# Recognition of a RiboL-PSP-HEPN domain by a nanobody

At the end of one helix of the target, a RiboL-PSP-HEPN domain-containing protein from Pseudomonadota, a leucine projected into a cradle of aromatic side chains on a 116-residue nanobody. All structures and effects on binding described here were computed, and are plausible estimates rather than measurements.

Target sequence: MNKQQSVSRIHVRYKRFQKEQRDIWESFCLIDFYAPKIKDAIKDDVFPQLTFDRIWNDTPKVVKKDDIYGALHSLSIKGNYRRTLLEAVLTFEDYITDVIQGVYLDIPHKLAASGKDDSTSNTQKIIKLILDSEDKSEIVERLVEEKIRGIFYGNPLDVFESDKAKLELGDYFKSNHQDEMKIIKKAIAIRNIVAHNNGKIDRKYIREADKNASLGTKVVIEREFLKDVVYALSLVAAHTARLVVEKIYKETPSGKLGQAIKAFNRKS

Starting nanobody, numbered sequentially like the target: QLQLVESGGGLVQAGGSLRLSCTASGSANAMGWFRQGPGKEREFVAYIFFVEGSIYYADSVKGRFTISRDNAKNTLYLQMNSLKSEDTAVYYCAALSYDFKVRNVWGKGTRVTVSS

The predicted pose of the binder on its target:
């Protein structure tokens, strides 16, 4: 049955996302544990002298111990946190985009209805464009990516709390996972200022994510907050897939997705 | 690999009817018909998306052509009524099958000639 292939695709994509998030968090934990120990070992002269390949010429650079110590310190308190947050949010957005793309390929009028202009004439024009294209996934991918990027930069909760992506999520997240929605909103706001403002807090961040933040200072990402972000992204990813499988495709989640849903339900 | 086999083309007088068939060797998420007339670009005719059963027609065939599916035979049909000389074309079956990157899979085509 055609819907069984679509459901299988969602299950496979979720399994890949679950592995990606696990790898991200485990990589964070490894660096968080070992970087301070390597920093101390460099100080104690335990390792041989380090040279770096230079990107812009072939002569290796002998790296001073003080520069290595400083780099490991910066990684331990800032770089590891920032990269982990950026990668976790990016991987989540890619996952949600892939789920939406699959739904829109199956039900292309959802793409037209979720756009800026959802008139009947525009709907038919968009569907005709998709059907006439030799590479329908590429056109759908571009339209969906542009739409999702705009939503996540503007109001990231619109995908989950206000049927803008037409995933039939209803008010599930607004009613049952308000804390996780707040965490994700703040995580995306932090990702935006880290990516575009070198982590410096701007007026948009104060208005939308943390009214008590100080303008122009660098955002601090605490370990417990980062753990909460990875958990919240994983929970929302699982329940989004569950609702799509149940409400759009009228099937029951199974495998890794089904197991994850049961596990999240037990913790609540 | 998904394969599509068309049949049912032929010569018909204007005002007449034909039914095209397309048998698929496997599952598809959507199937439909395109056509290419003499000296023209290939154009969309009709398409059905299987998850909701949504059906779309080109304006030039709306009301005259009907797309349908026999799920048991894995066969797509195009019933063409009130045929016009402008409908003369090679008709191609197409299928959309996807795993996040999807393209139309095409049949070899079946010729329809409408004589006046």

The leucine was target Leu131, and binder Phe34, Phe44 and Tyr47 formed its cradle. Binder Phe49, Val51 and Glu52 lay along target residues 106 to 109, while binder Tyr98 and Phe100 leaned on target Arg9. Each mutant was made from and compared with the best design so far, called the incumbent.

## The Leu131 region and the rim of the site

The predicted effect of S54F, F100H and R103A on binding was detrimental. Binder Phe100 had rested on target Arg9, whereas Ser54 and Arg103 had only grazed target His109 and Glu134, respectively. The mutant could not be placed reliably, which left the cause open, and the starting design was retained.

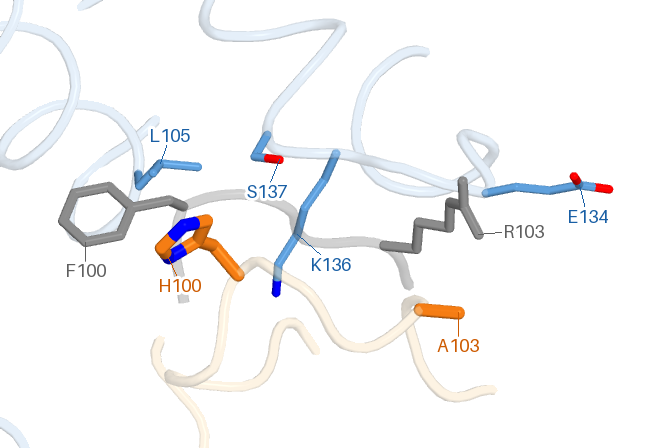
F100H and R103A are shown with target Leu105, Glu134, Lys136 and Ser137, the old binder laid onto the new pose, with old side chains gray, new ones orange and target residues blue. The close-ups each come from a single predicted structure, whose polar contacts are dashed; the text follows the consensus of the predictions, so the two can differ.

Once S27G, N29I and N104R were introduced, the nanobody became a tighter binder in the prediction. Binder Asn104 had lain against target Lys136, but arginine reached target Leu131 and hydrogen-bonded to the backbone of Ile130, Leu131 and Ser133. A guanidinium group suits the exposed carbonyls at a helix end, although its share of the gain was not isolated.

Binder position 29 traded hydrogen bonds to target Ser6 and Asp106 for packing against Leu105, and position 27 remained peripheral. Binder Val102 gained a backbone hydrogen bond to target Glu141, while Tyr98 lost its bond to target Arg9. All three mutations were carried forward.

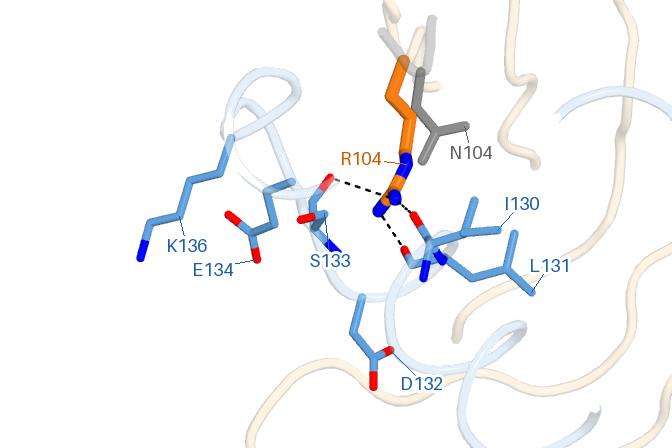
N104R is shown with target Ile130 to Glu134 and Lys136.

The L96W, F100Y, R104K mutant was assessed next, and its computed binding was far weaker than the incumbent's, with no dependable pose. Lysine keeps arginine's charge but cannot spread hydrogen bonds as widely. Tryptophan may also have crowded target Ile130 and Leu131, which binder Leu96 had merely brushed.

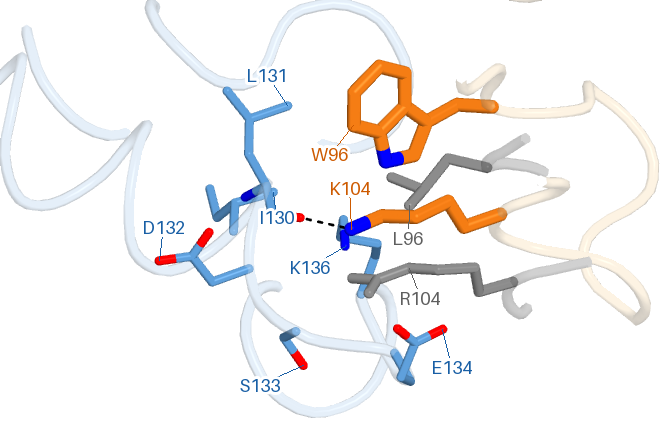
R104K and L96W are shown with target Ile130 to Glu134 and Lys136.

For predicted binding, A28Y, F49L and R104W together were severely detrimental. They removed both the binder ring that had covered target Pro108 and Ile127 and the arginine that had bonded to the target backbone. Either loss could have mattered, but the new placement was too uncertain to interpret.

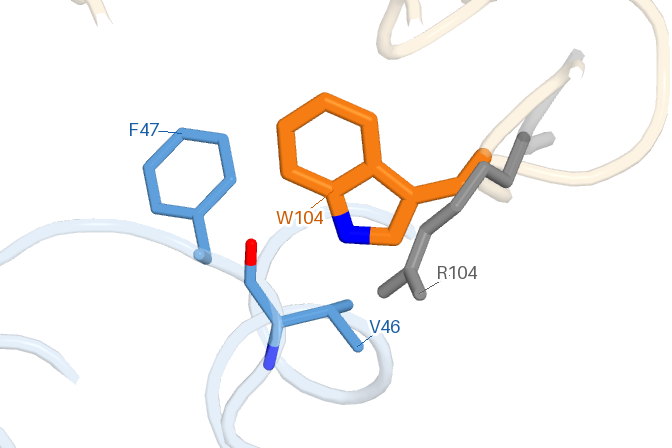
R104W is shown with target Val46 and Phe47, the old binder laid onto the new pose.

The modelled effect of F50P, K101R and R104D was unfavorable. The nanobody moved to a different pose, in which its Asp104 formed salt bridges with target Arg223 and Lys227 but sat near the like charge of Glu224. Binder Arg101 met target Tyr231, and Pro50 had no lasting partner. Aspartate cannot donate the hydrogen bonds that arginine had supplied, which may have encouraged the move.

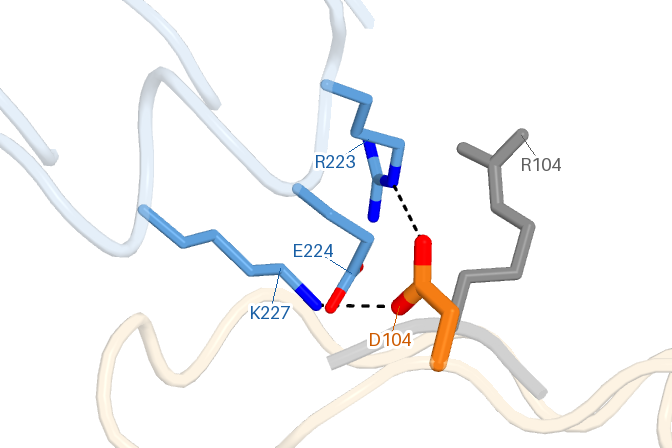
R104D is shown with target Arg223, Glu224 and Lys227, the old binder laid onto the new pose.

## The amino terminus and the face around Arg9 and Leu105

With I29A, E52I and Y98T introduced, the nanobody was expected to bind far more weakly, and no clear pose emerged. Binder Tyr98 had spanned target Arg9, Gln101, Gly102 and Leu105, sharing the leucine with binder Ile29. The smaller replacements presumably left this surface poorly covered, and isoleucine at binder position 52 could not reproduce glutamate's hydrogen bond to target His109.

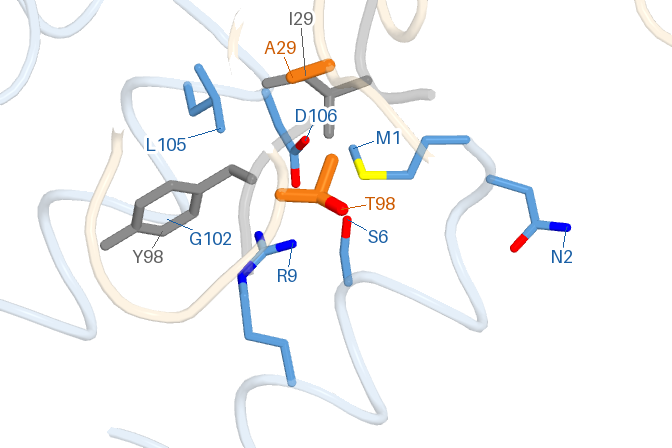
Y98T and I29A are shown with target residues including Arg9, Gly102, Leu105 and Asp106.

The G27S, F100N mutant had much weaker predicted binding than the incumbent and could not be positioned with confidence. Binder Gly27 had scarcely met the target, whereas Phe100 had lain against target Arg9 and Arg13. Aromatic rings pair well with arginine, so the missing ring was the likelier cause.

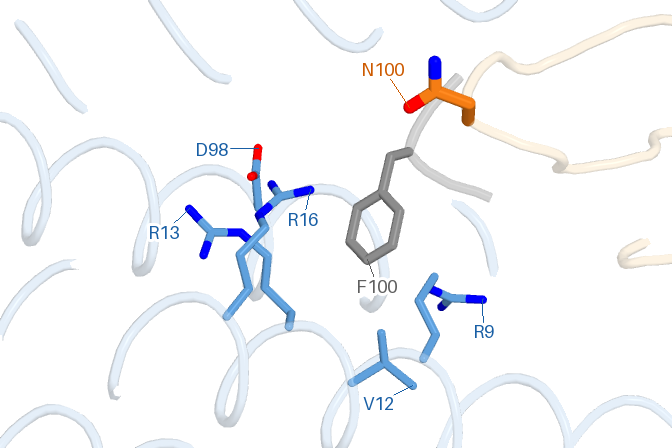
F100N is shown with target Arg9, Val12, Arg13, Arg16 and Asp98.

For computed binding, G27S, I29N and R104D were strongly detrimental and left the pose unresolved. The first two mutations restored starting residues, so suspicion fell on the aspartate, a poor partner for backbone carbonyls near target Leu131.

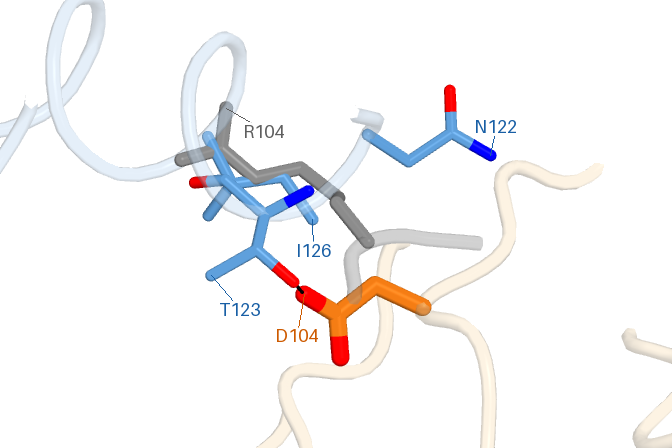
R104D is shown with target Asn122, Thr123 and Ile126, the old binder laid onto the new pose.

The predicted effect of F50V was highly favorable, and this mutant became the incumbent. Binder Phe50 had touched target Met1, while valine settled against Asn2. Farther away, binder Phe34 and Arg42 engaged target Ser133 and binder Tyr47 reached target Ile130, although hydrogen bonds from binder Val102 to target Ser137 and from binder Arg104 to target Leu131 were lost. The local contact hardly explained so large a gain, but the smaller side chain may have let the whole face seat better.

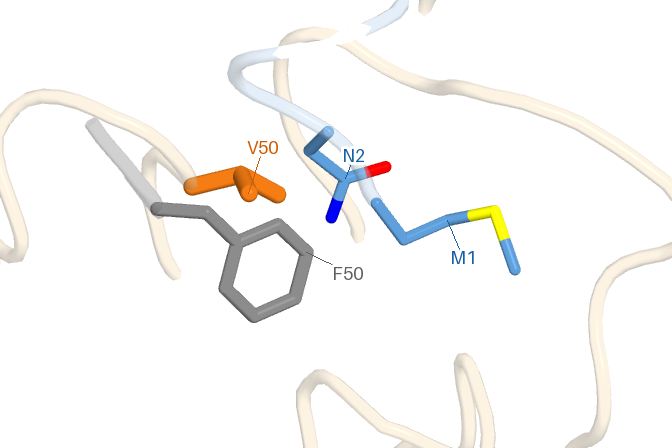
F50V is shown with target Met1 and Asn2.

## Ile130 and the turn from Asp106 to His109

Once L96F and V102I were introduced, the nanobody became a far weaker binder in the model and lacked a credible pose. Binder Leu96 had fitted against target Ile130, and Val102 against target Leu105, Ser137 and Glu141. Both replacements were hydrophobic but larger, suggesting a shortage of room.

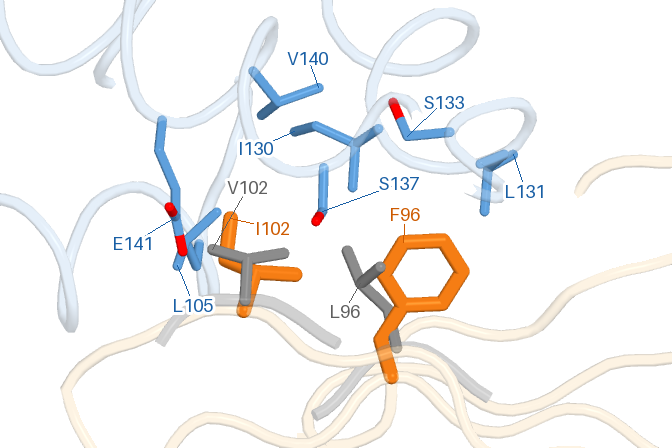
V102I and L96F are shown with target residues including Leu105, Ile130, Ser137 and Glu141.

The V51I mutant followed, and its predicted binding was on par with the incumbent's. Isoleucine kept valine's contacts with target Asp106 and Ile107 and exchanged Tyr249 for Asn2 and Lys3. Binder Ala28 regained a backbone hydrogen bond to target Asn2, but Tyr98 lost its bond to target Gln101 and Phe100 left target Asp98. The changes apparently balanced, and valine stayed.

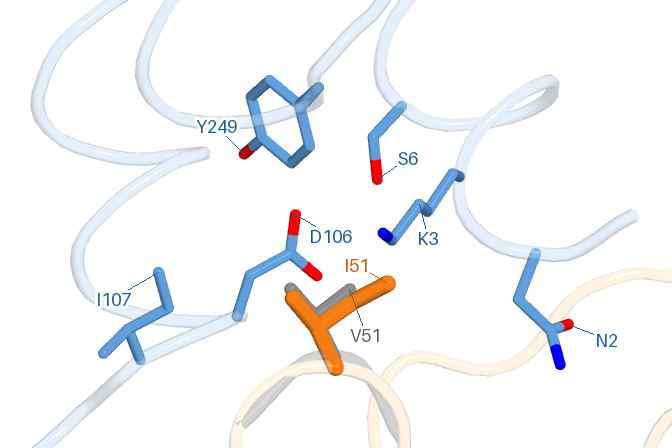
V51I is shown with target Asn2, Lys3, Ser6, Asp106, Ile107 and Tyr249.

For modelled binding, F49V with E52K was very damaging, and no reliable complex formed. Binder Phe49 had covered target Pro108 and Ile130, while Glu52 had hydrogen-bonded to both the backbone and side chain of target His109. Valine offers less surface and a lysine side chain cannot accept hydrogen bonds, so either could have been responsible.

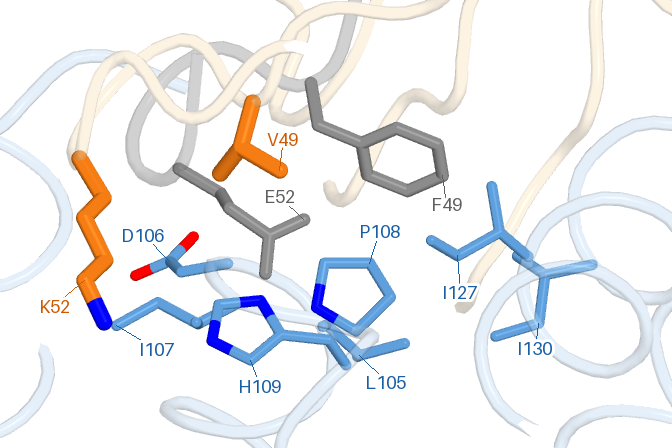
E52K and F49V are shown with target Leu105 to His109, Ile127 and Ile130.

The computed effect of Y98W and F100S was strongly detrimental. Tryptophan touched the same target residues as tyrosine but lacked its hydrogen bond to Gln101. Serine abandoned target Arg9, Arg13 and Asp98 and only skimmed Glu141. Binder Glu52 and Arg104 also lost backbone hydrogen bonds. The result again suggested a need for the ring at position 100, without clearing the tryptophan.

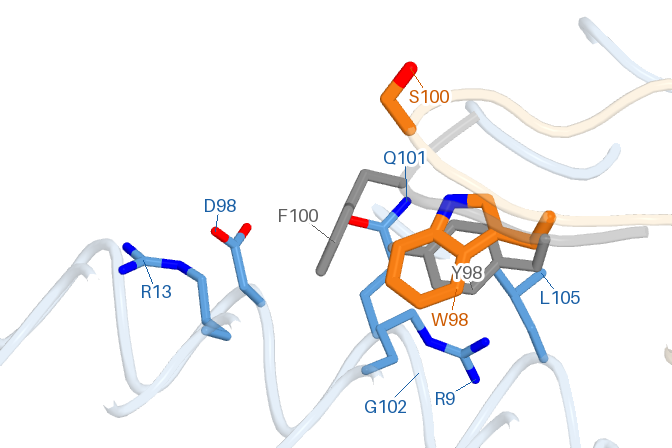
Y98W and F100S are shown with target Arg9, Arg13, Asp98, Gln101, Gly102 and Leu105.

With V51I, L96F and V102I introduced, the nanobody was predicted to bind far more weakly, and its placement was doubtful. V51I had been neutral alone and evidently did not offset the two enlarged side chains facing target Ile130 and Ser137.

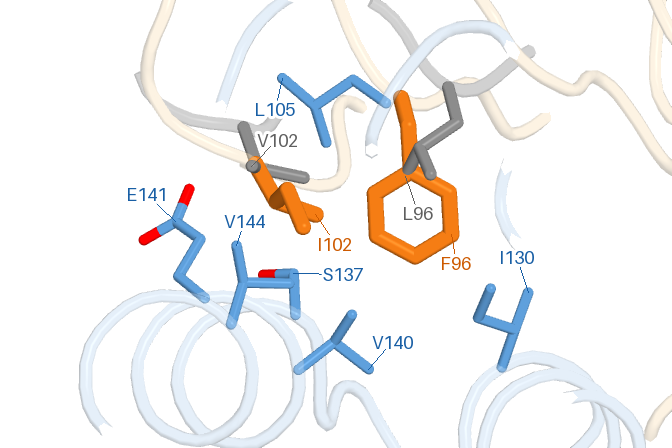
V102I and L96F are shown with target Leu105, Ile130, Ser137, Val140, Glu141 and Val144.

The S54E mutant had far weaker computed binding than the incumbent and no settled pose. Binder Ser54 had made no persistent contact with the target, so the contacts did not explain the loss.

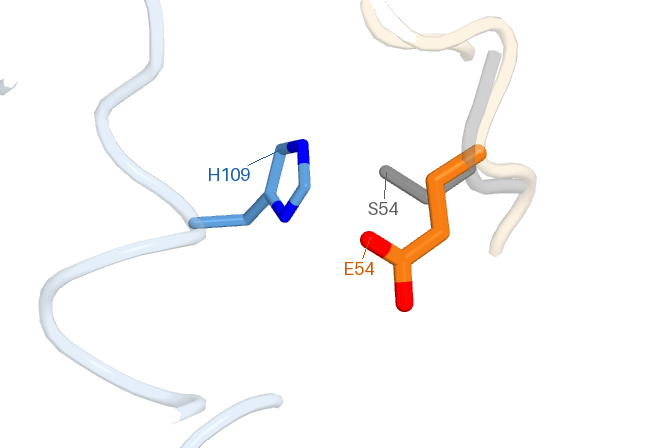
S54E is shown with target His109, the old binder laid onto the new pose.

For predicted binding, I29N with V51I was beneficial, and both were kept. Binder Asn29 stayed against target Leu105 and added a hydrogen bond to Asp106, while binder Ile51 again reached target Asn2 and Lys3. Binder Ala28 and Asn74 bonded to target Asn2, though Tyr98 lost its bond to target Gln101 and Val102 left target Leu105. Because V51I alone had been neutral, the asparagine's combination of packing and hydrogen bonding probably made the difference, perhaps with the isoleucine's help.

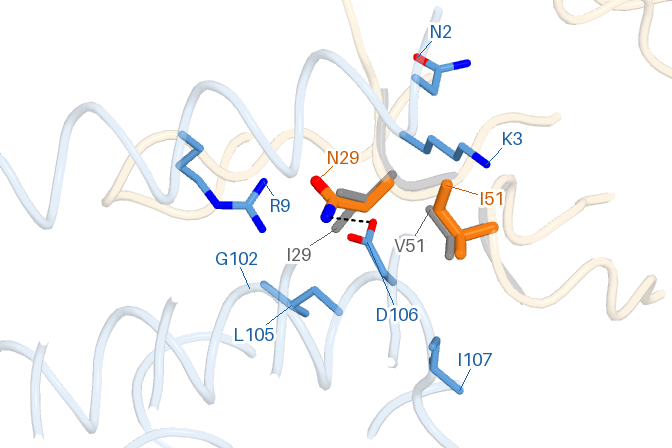
V51I and I29N are shown with target residues including Asn2, Lys3, Leu105, Asp106 and Ile107.

The predicted effect of L96F alone was severely detrimental, leaving no trustworthy pose. Leucine had nestled against target Ile130, where a larger, rigid ring probably did not fit. This mutation could have accounted for the earlier losses involving V102I, whose own effect remained unknown.

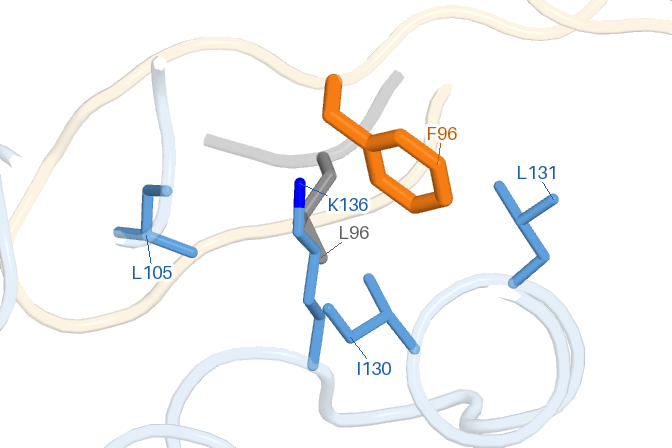
L96F is shown with target Leu105, Ile130, Leu131 and Lys136.

## The interface as a whole

The best design carried S27G, F50V, V51I and N104R, with position 29 returned to asparagine. Its predicted binding was far better than that of the start, and its interface was modelled with confidence.

Final sequence: QLQLVESGGGLVQAGGSLRLSCTASGGANAMGWFRQGPGKEREFVAYIFVIEGSIYYADSVKGRFTISRDNAKNTLYLQMNSLKSEDTAVYYCAALSYDFKVRRVWGKGTRVTVSS

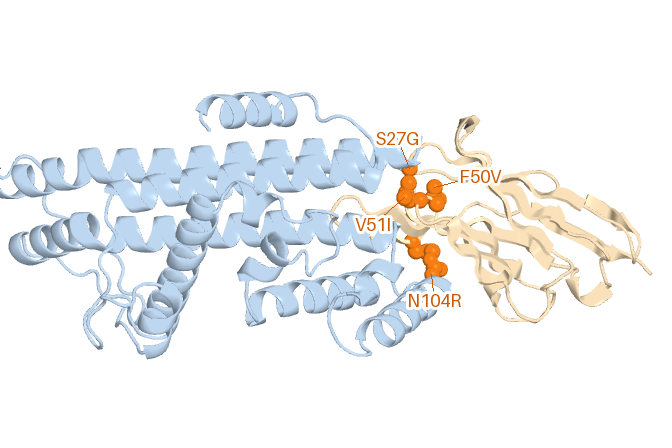
The final complex is shown with the target pale blue, the binder pale orange and side chains that differ from the start as orange spheres.

Around target Ile130 and Leu131, the predictions favored a binder that kept its aromatic residues at 34, 44, 47, 49 and 56, with leucine at 96 and an arginine at 104 bonding to the target backbone. Binder Tyr98 and Phe100 covered the helical face around target Arg9, Val102 made backbone hydrogen bonds to target Ser137 and Glu141, and Glu52 held target His109. Near target Asn2 and Asp106, the preferred binder combination was asparagine at 29, a compact valine at 50 and a branched aliphatic residue at 51.

The clearest things to avoid, each isolated by a single mutation, were phenylalanine at binder position 50 or 96 and glutamate at 54. The predictions also disfavored replacing binder Phe49, Glu52, Tyr98, Phe100 or Arg104, although that evidence came only from combined mutations.